# Mutations in a minibinder against an Erysipelotrichales helix-turn-helix protein

The target is a DNA-binding helix-turn-helix protein from Erysipelotrichales, and the sequence used may be one domain of it. The binding site combines an extended stretch near the N-terminus with neighboring helical surfaces and a short loop. The binder is an 80-residue minibinder.

Target sequence: MESNKSTRIRPIPYDKEDKELLKEMGKKINRLRVEKNLTQNELANMAGVHKNFICIIENGVQNPSLLSLYHIIRVLDTSLYEFFGGIYGK

Starting design: SSERREKALEIHREYIGGENLNIFQRVLDLVEDIKDSDDSDEDKEDMIDEVVANFVYSIVDDEDEADEYADELIDVLLEQ

Co-folded model of the target and the binder:
Amino acid sequence: MESNKSTRIRPIPYDKEDKELLKEMGKKINRLRVEKNLTQNELANMAGVHKNFICIIENGVQNPSLLSLYHIIRVLDTSLYEFFGGIYGK
Amino acid sequence: SSERREKALEIHREYIGGENLNIFQRVLDLVEDIKDSDDSDEDKEDMIDEVVANFVYSIVDDEDEADEYADELIDVLLEQ
């Protein structure tokens, strides 16, 4: 096998609006978690995700799957509708 | 894993000069969590690829640089 690079699907880097969305999502998850007095590890365990996943999401450097996000915000007692309503509403 | 972590840190310094080091170390911790999980080897490889690529593409603007950085990190992190 000459190279594995030619077989990988390579997305383009995230644009400015994408990065802003990831940062705003992370900020909101952090705020909701702190309001519930949960550590990052406690949230991860309750949501069924790996323990450091919450940290990198809150810092805006992870594009979580829709279902991973849903599992996280469900623990935070919100819905996809409520969660995103504040982010897009200016 | 100590040797793998040091190689990953060298690549990090080469490509982005040590910026975002604290969050990069959290990414490395997540990779170790995935490696320690009950998931299949194939699923672990897919998860590590996705996590690293997401990190790189969120901080690097140049497409060619991002691809090169991601490839080097993933290759090192998937080694035994």

In the starting design, helix 2 of the binder lies along the target segment from His50 to Val61. Helix 3 meets target Pro11, Pro13, Tyr14, Val61 and Gln62, and helix 4 reaches target Arg8 and Arg10. All structures and binding effects described here are computed predictions, and none has been measured. Each trial mutates the best design so far and is compared with it.

## Helix 3 and its neighbors

Trial 1 makes Phe55Gly, and the predicted effect on binding is unfavorable. Binder Phe55, in helix 3, packs against target Val61, whereas the glycine variant cannot be placed on the target with confidence. Glycine removes the hydrophobic side chain and tends to destabilize helices, and either effect could be responsible.

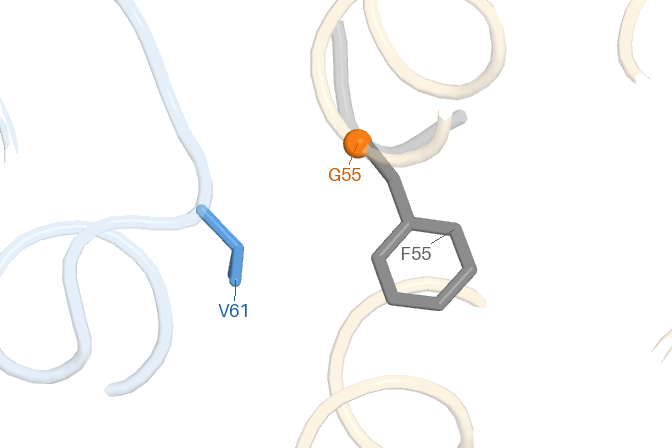
Phe55Gly beside target Val61, with the old side chain in gray, the new one in orange and target residues in blue. Each close-up shows one of several predicted models, with close polar atoms joined by dashes; a bond that most other predictions lack is treated as absent in the text.

In trial 2, the Tyr57Phe variant is modelled as neither a better nor a worse binder than the best design so far. Binder Tyr57 lies against target Pro11, Pro13 and Tyr14 and shares a backbone hydrogen bond with Tyr14. Phenylalanine lacks that bond but keeps the packing and adds target Arg10. The ring, well suited to stacking on prolines, appears to matter more than the hydroxyl. Tyrosine is retained.

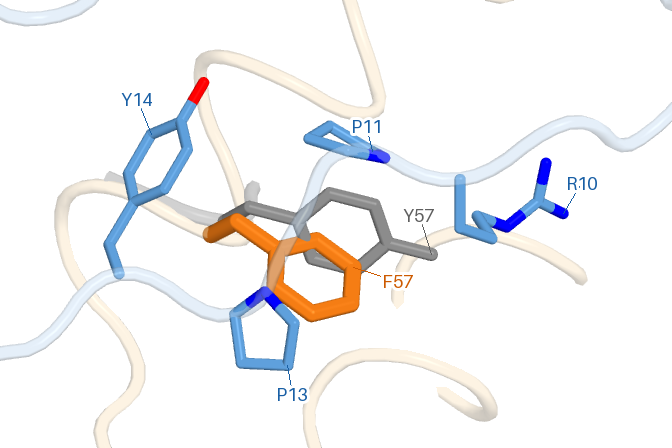
Tyr57Phe with target Arg10, Pro11, Pro13 and Tyr14.

With Ile23Thr+Val60Trp+Asp67Glu, trial 3 is expected to bind about as tightly as the best design so far. In helix 2, the smaller threonine keeps isoleucine's contacts with target Asn59 and Val61 but loses Cys55 and Ile56. Binder positions 60 and 67 only graze the target, with Trp60 near Lys19 and Glu67 near Arg10. The set is tolerated, although opposing effects could be hidden within it, and it is not kept.

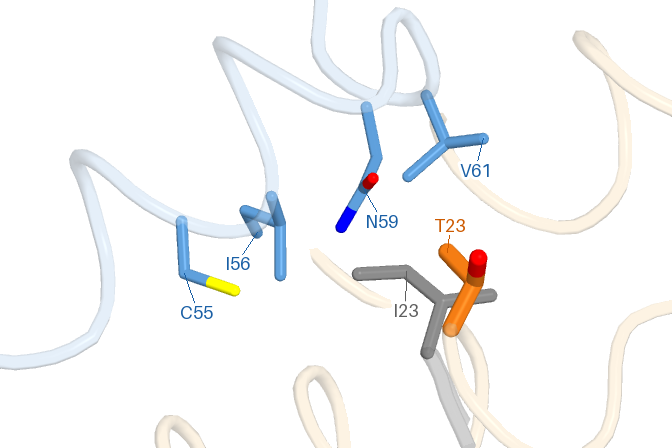
Ile23Thr with target Cys55, Ile56, Asn59 and Val61.

Trial 4 introduces Ser58Val, with a favorable predicted effect on binding. Both residues sit against target Tyr14 and Val61, but valine presents a nonpolar surface to these side chains, and its backbone forms a hydrogen bond to target Lys19. The closer hydrophobic match probably outweighs the loss, elsewhere, of the salt bridge between binder Asp33 and target Lys51. Val58 is carried forward.

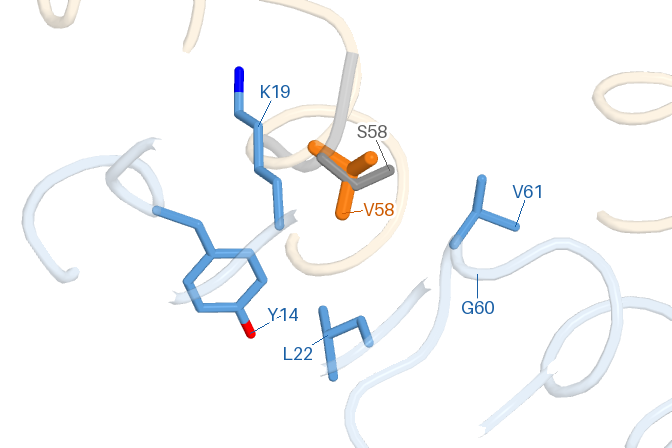
Ser58Val with target Tyr14, Lys19, Leu22, Gly60 and Val61.

## The binder's periphery and helix 2

The Gln80Asn variant of trial 5 looks, in the prediction, no better or worse than the best design so far. Neither amide makes a lasting contact with the target from the binder's C-terminus, so shortening the side chain would be expected to matter little. Gln80 stays.

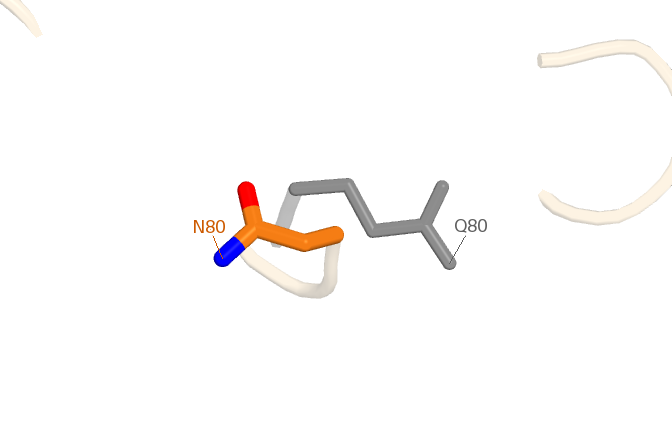
Gln80Asn, with no target residue near enough to be drawn.

In trial 6, Ile34Thr+Glu72Asn+Ile74Ala is predicted to bind more loosely than the best design so far. Binder Ile34 packs against target His50, a contact that threonine does not maintain. Position 72 stays clear of the target, and position 74 trades a glancing contact with Arg10 for one with Arg8. Binder Leu30 also loses target Phe53 and Ile56, and binder Asn54 loses its hydrogen bond to Gln62. Shrinking the isoleucines may disturb how the helices sit, but no single mutation can be blamed.

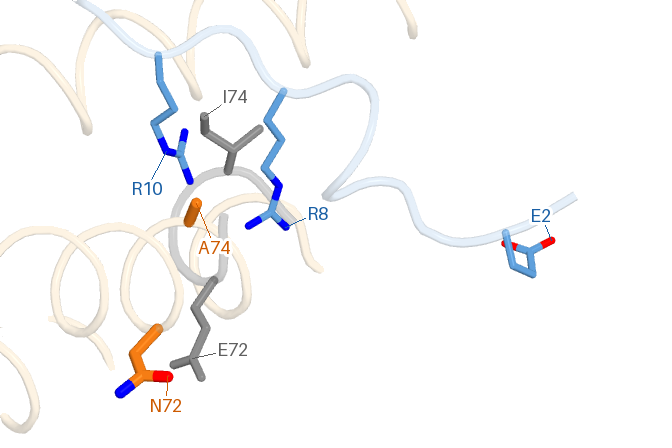
Ile74Ala and Glu72Asn with target Glu2, Arg8 and Arg10.

For Asp33Tyr, in trial 7, the computed effect on binding is unfavorable. Binder Asp33 touches target Lys51 and hydrogen bonds to Asn52, while tyrosine gives up both and leans on target His50. Binder Arg26 gains contact with Asn52, but Leu30 loses Ile56. This polar edge of the site seems better served by a short hydrogen bond acceptor than by a large ring.

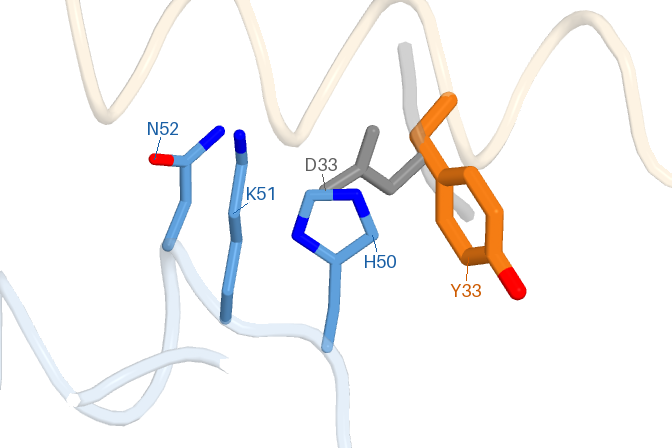
Asp33Tyr with target His50, Lys51 and Asn52.

Trial 8 tests Val27Tyr, which is modelled as a far worse binder than the best design so far. Binder Val27 makes only light contact with target Ile56, yet tyrosine here leaves the complex without a reliable predicted arrangement. A light contact need not mean spare room, and the ring may crowd either the interface or the binder's own core.

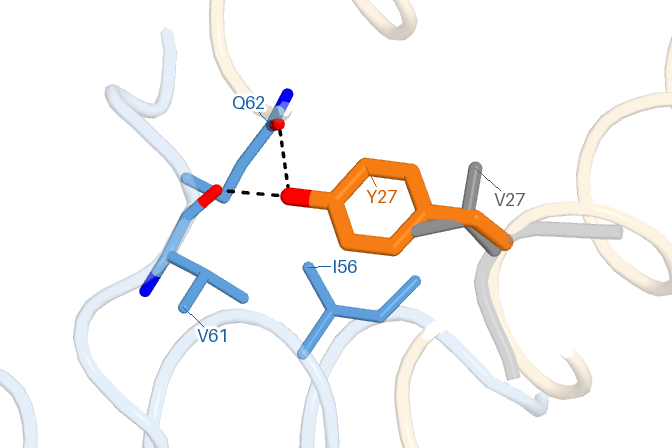
Val27Tyr with target Ile56, Val61 and Gln62.

## The central contact surface of helices 2 and 3

With Asn54Phe, trial 9 is expected to bind less tightly than the best design so far. Binder Asn54 hydrogen bonds to target Tyr14 and Gln62 and rests against Gln62 and Asn63. No convincing placement emerges for the phenylalanine variant, so its contacts cannot be read. The ring is plausibly too large for the space between these target residues.

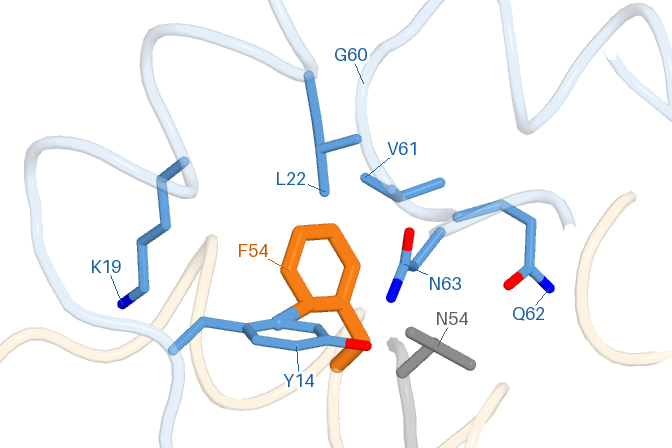
Asn54Phe with target Tyr14, Lys19, Leu22, Gly60, Val61, Gln62 and Asn63.

Trial 10 combines Leu30Tyr+Glu50His+Ala53Tyr, and the predicted effect is favorable. Binder Tyr30 covers the same target residues as leucine: His50, Asn52, Phe53 and Ile56. The binder's new His50, like the glutamate it replaces, only brushes target Gln62. Binder Tyr53 packs against Arg10 and Pro11, where alanine scarcely reached Arg10. Elsewhere, binder Asp67 gains a salt bridge with Arg10, Asp33 meets target His50, and Asp71 meets Lys5. Aromatic rings suit both proline and the flat end of arginine, so Tyr53 is a plausible contributor, but the gain belongs to the whole set. All three mutations are carried forward.

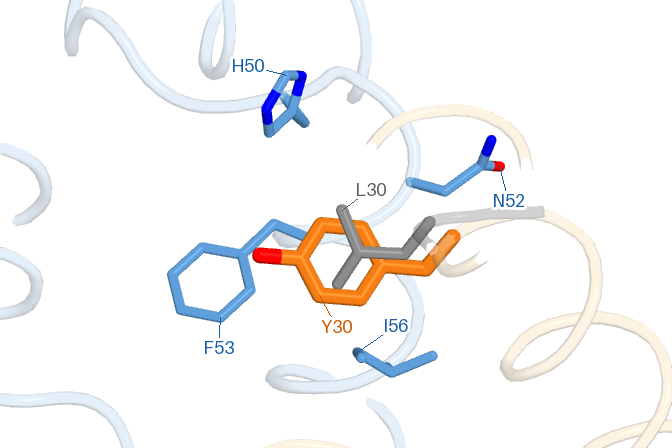
Leu30Tyr with target His50, Asn52, Phe53 and Ile56.

In trial 11, the Val51Met variant is computed to be a worse binder than the best design so far. Binder Val51 is only loosely in touch with target Ile56 and Gln62. Methionine packs against both, reaches Phe53 and makes a backbone hydrogen bond to Gln62. New contacts also form from binder Ile23 to Cys55, Val27 to Ile56 and Asp49 to Arg8. However, binder Tyr30 loses target Asn52 and Phe53, suggesting that the longer side chain gains its contacts by displacing a useful neighbor.

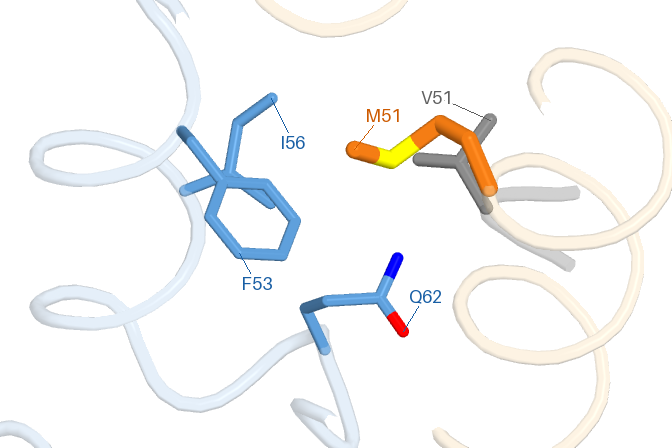
Val51Met with target Phe53, Ile56 and Gln62.

## Contacts with the target's N-terminal stretch

Asp49Asn, in trial 12, is predicted to bind on a par with the best design so far. Either side chain lies just within reach of target Arg8, and the variant adds a hydrogen bond from the backbone of binder Asp71 to that arginine. The charge at position 49 appears dispensable, but removing it brings no advantage, and Asp49 stays.

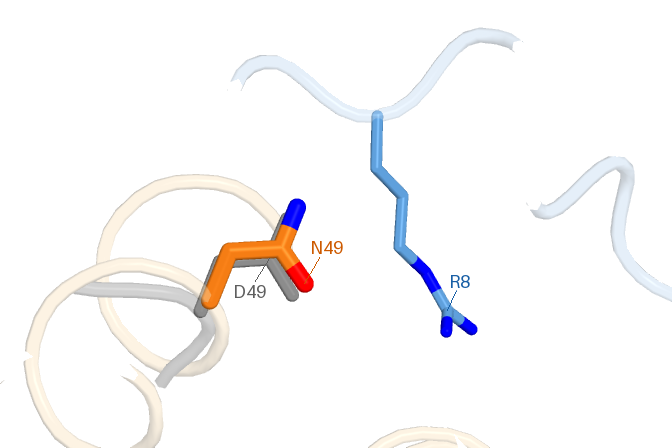
Asp49Asn beside target Arg8.

Trial 13 makes Asp39Leu+Tyr53Ala+Phe55Met, with a strongly unfavorable predicted effect. Binder position 39 lies in a loop with no stable target contact, and Met55 still packs against target Val61. Ala53 keeps Pro11 but loses Arg10, which also loses its salt bridge with binder Asp67 while gaining one with Asp49. Binder Asn54 loses its hydrogen bond to Gln62 and its contact with Asn63. The result fits a useful role for Tyr53, although the other mutations may share responsibility.

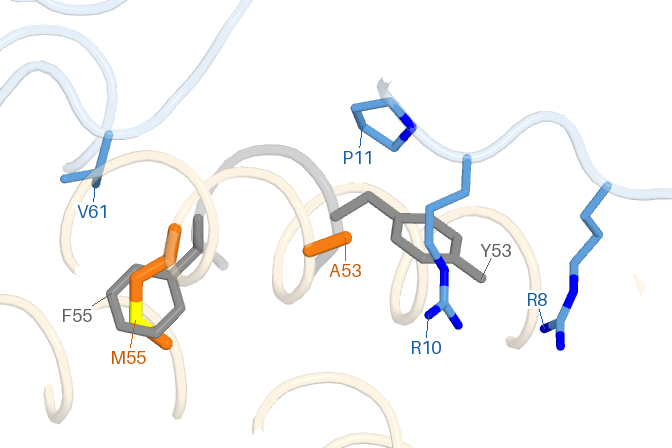
Tyr53Ala and Phe55Met with target Arg8, Arg10, Pro11 and Val61.

The Val58Glu+Asp67Glu+Asp75Asn variant of trial 14 is modelled as a worse binder than the best design so far. Binder Glu58 forms a salt bridge with target Lys23 and touches Lys19, Gly60 and Val61, but loses valine's packing on Tyr14 and its backbone bond to Lys19. In helix 4, Glu67 and Asn75 fail to keep the salt bridges to Arg10 and Arg8, respectively, and binder Asp71 and Ile74 also lose their hold on Arg8. Binder Asp49 and His50 pick up Arg8 and Pro11, but these gains evidently do not offset the combined losses.

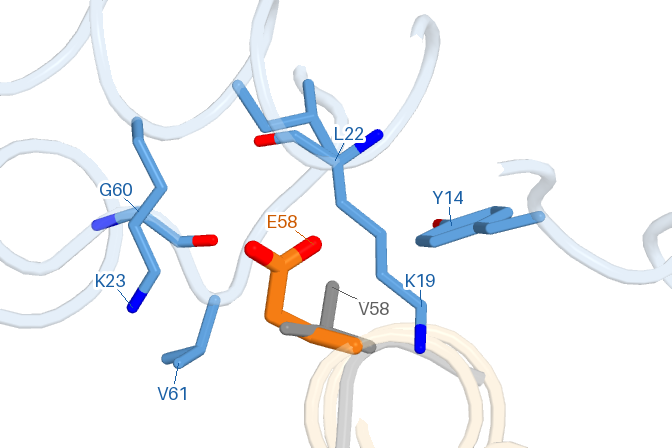
Val58Glu with target Tyr14, Lys19, Leu22, Lys23, Gly60 and Val61.

## The target's Val61 to Asn63 loop and flanking surfaces

With Asn54Ala, trial 15 is expected to bind more tightly than the best design so far. Alanine gives up asparagine's hydrogen bonds to target Tyr14 and Gln62 and its contact with Asn63, keeping only the packing against Gln62. In exchange, binder His50 packs against Asn63, and binder Phe55 forms a backbone-to-backbone hydrogen bond with target Val61. A small, helix-favoring residue probably lets helix 3 settle closer to the loop, which also fits the poor result with phenylalanine. Ala54 is carried forward.

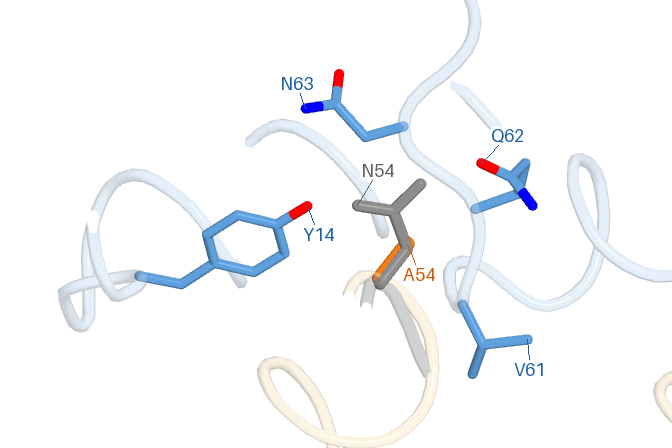
Asn54Ala with target Tyr14, Val61, Gln62 and Asn63.

For Ala54Asp, in trial 16, the computed effect is unfavorable. Aspartate keeps the contact with target Gln62, touches Asn63, and hydrogen bonds to Tyr14 and the backbone of Asn63. Meanwhile, binder His50 loses its hydrogen bond to Gln62 and its packing on Asn63, and the backbone bond between Phe55 and target Val61 disappears. As with asparagine, the side chain's own bonds seem to be worth less than a close fit, and burying a charge may add to the cost.

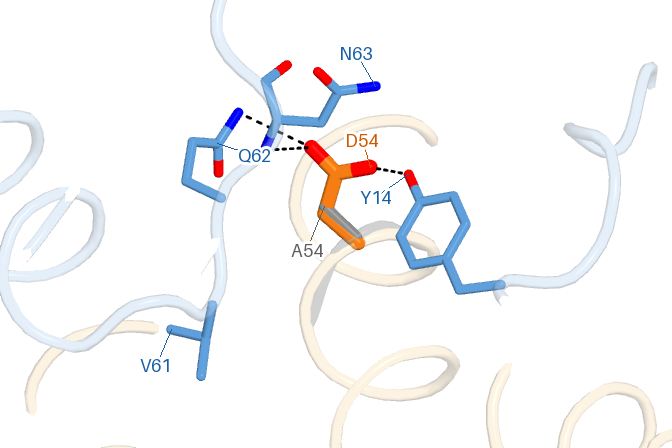
Ala54Asp with target Tyr14, Val61, Gln62 and Asn63.

In trial 17, the Tyr30Phe+Tyr57Glu+Glu72Met variant is predicted to be a far worse binder than the best design so far. Binder Phe30 keeps tyrosine's target partners, and position 72 remains out of contact. Glu57 hydrogen bonds to the backbone of target Tyr14 and, through its own backbone, to Lys19, but loses the ring's packing on Pro11, Ile12 and Pro13. The backbone bonds from binder Phe55 to Val61 and from Val58 to Lys19 also vanish, while Asp49 gains a salt bridge with Arg8. Loss of the ring at position 57 is the likeliest cause, given that phenylalanine was tolerated there, but this trial does not isolate it.

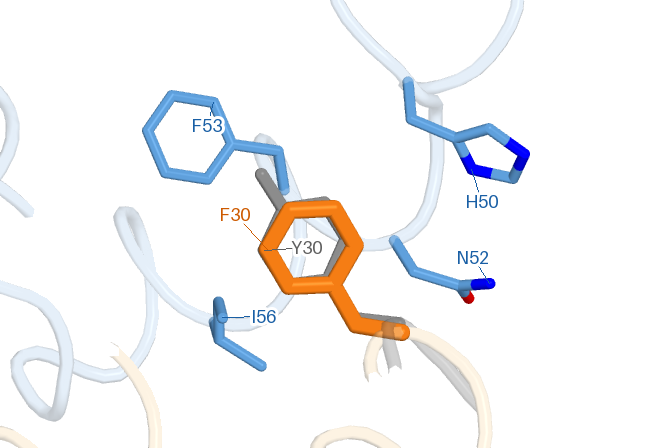
Tyr30Phe with target His50, Asn52, Phe53 and Ile56.

## The resulting design

The overall best design comes from trial 15 and carries Leu30Tyr+Glu50His+Ala53Tyr+Asn54Ala+Ser58Val. It is predicted to bind far better than the starting design, and its interface is modelled with confidence.

Final design: SSERREKALEIHREYIGGENLNIFQRVLDYVEDIKDSDDSDEDKEDMIDHVVYAFVYVIVDDEDEADEYADELIDVLLEQ

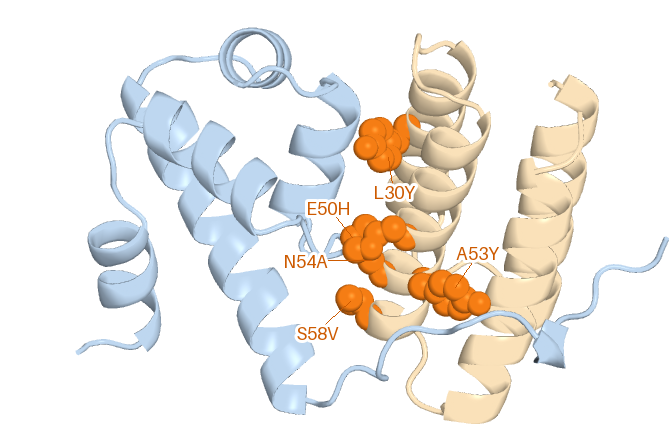
The whole final complex, with the target in pale blue, the binder in pale orange and the side chains that differ from the start as orange spheres.

## What this target wants from a binder

The predictions favor a largely nonpolar helix 3 at the center of the interface. This means an aromatic ring at binder position 57 over target Pro11 to Tyr14, Phe55 against Val61, a compact hydrophobic residue such as valine at 58, and a small one such as alanine at 54. Tyr53 on target Arg10 and Pro11, binder His50 beside Gln62 and Asn63, and Tyr30 over target Phe53 and Ile56 are favored as a group.

Around this center, the models favor polar and charged partners. Binder Asp33 hydrogen bonds to target Asn52, Asp61 pairs with Lys19, and Asp67, Asp71 and Asp75 engage Arg8 and Arg10, although only Asp33 was tested alone.

The predictions argue against larger side chains at binder positions 27, 33, 51 and 54, against glycine at 55, and against aspartate at 54. Glutamate at 57 or 58 also appears only in variants predicted to bind more weakly. On this target, added contacts are not expected to help when they disturb the fit of neighboring residues.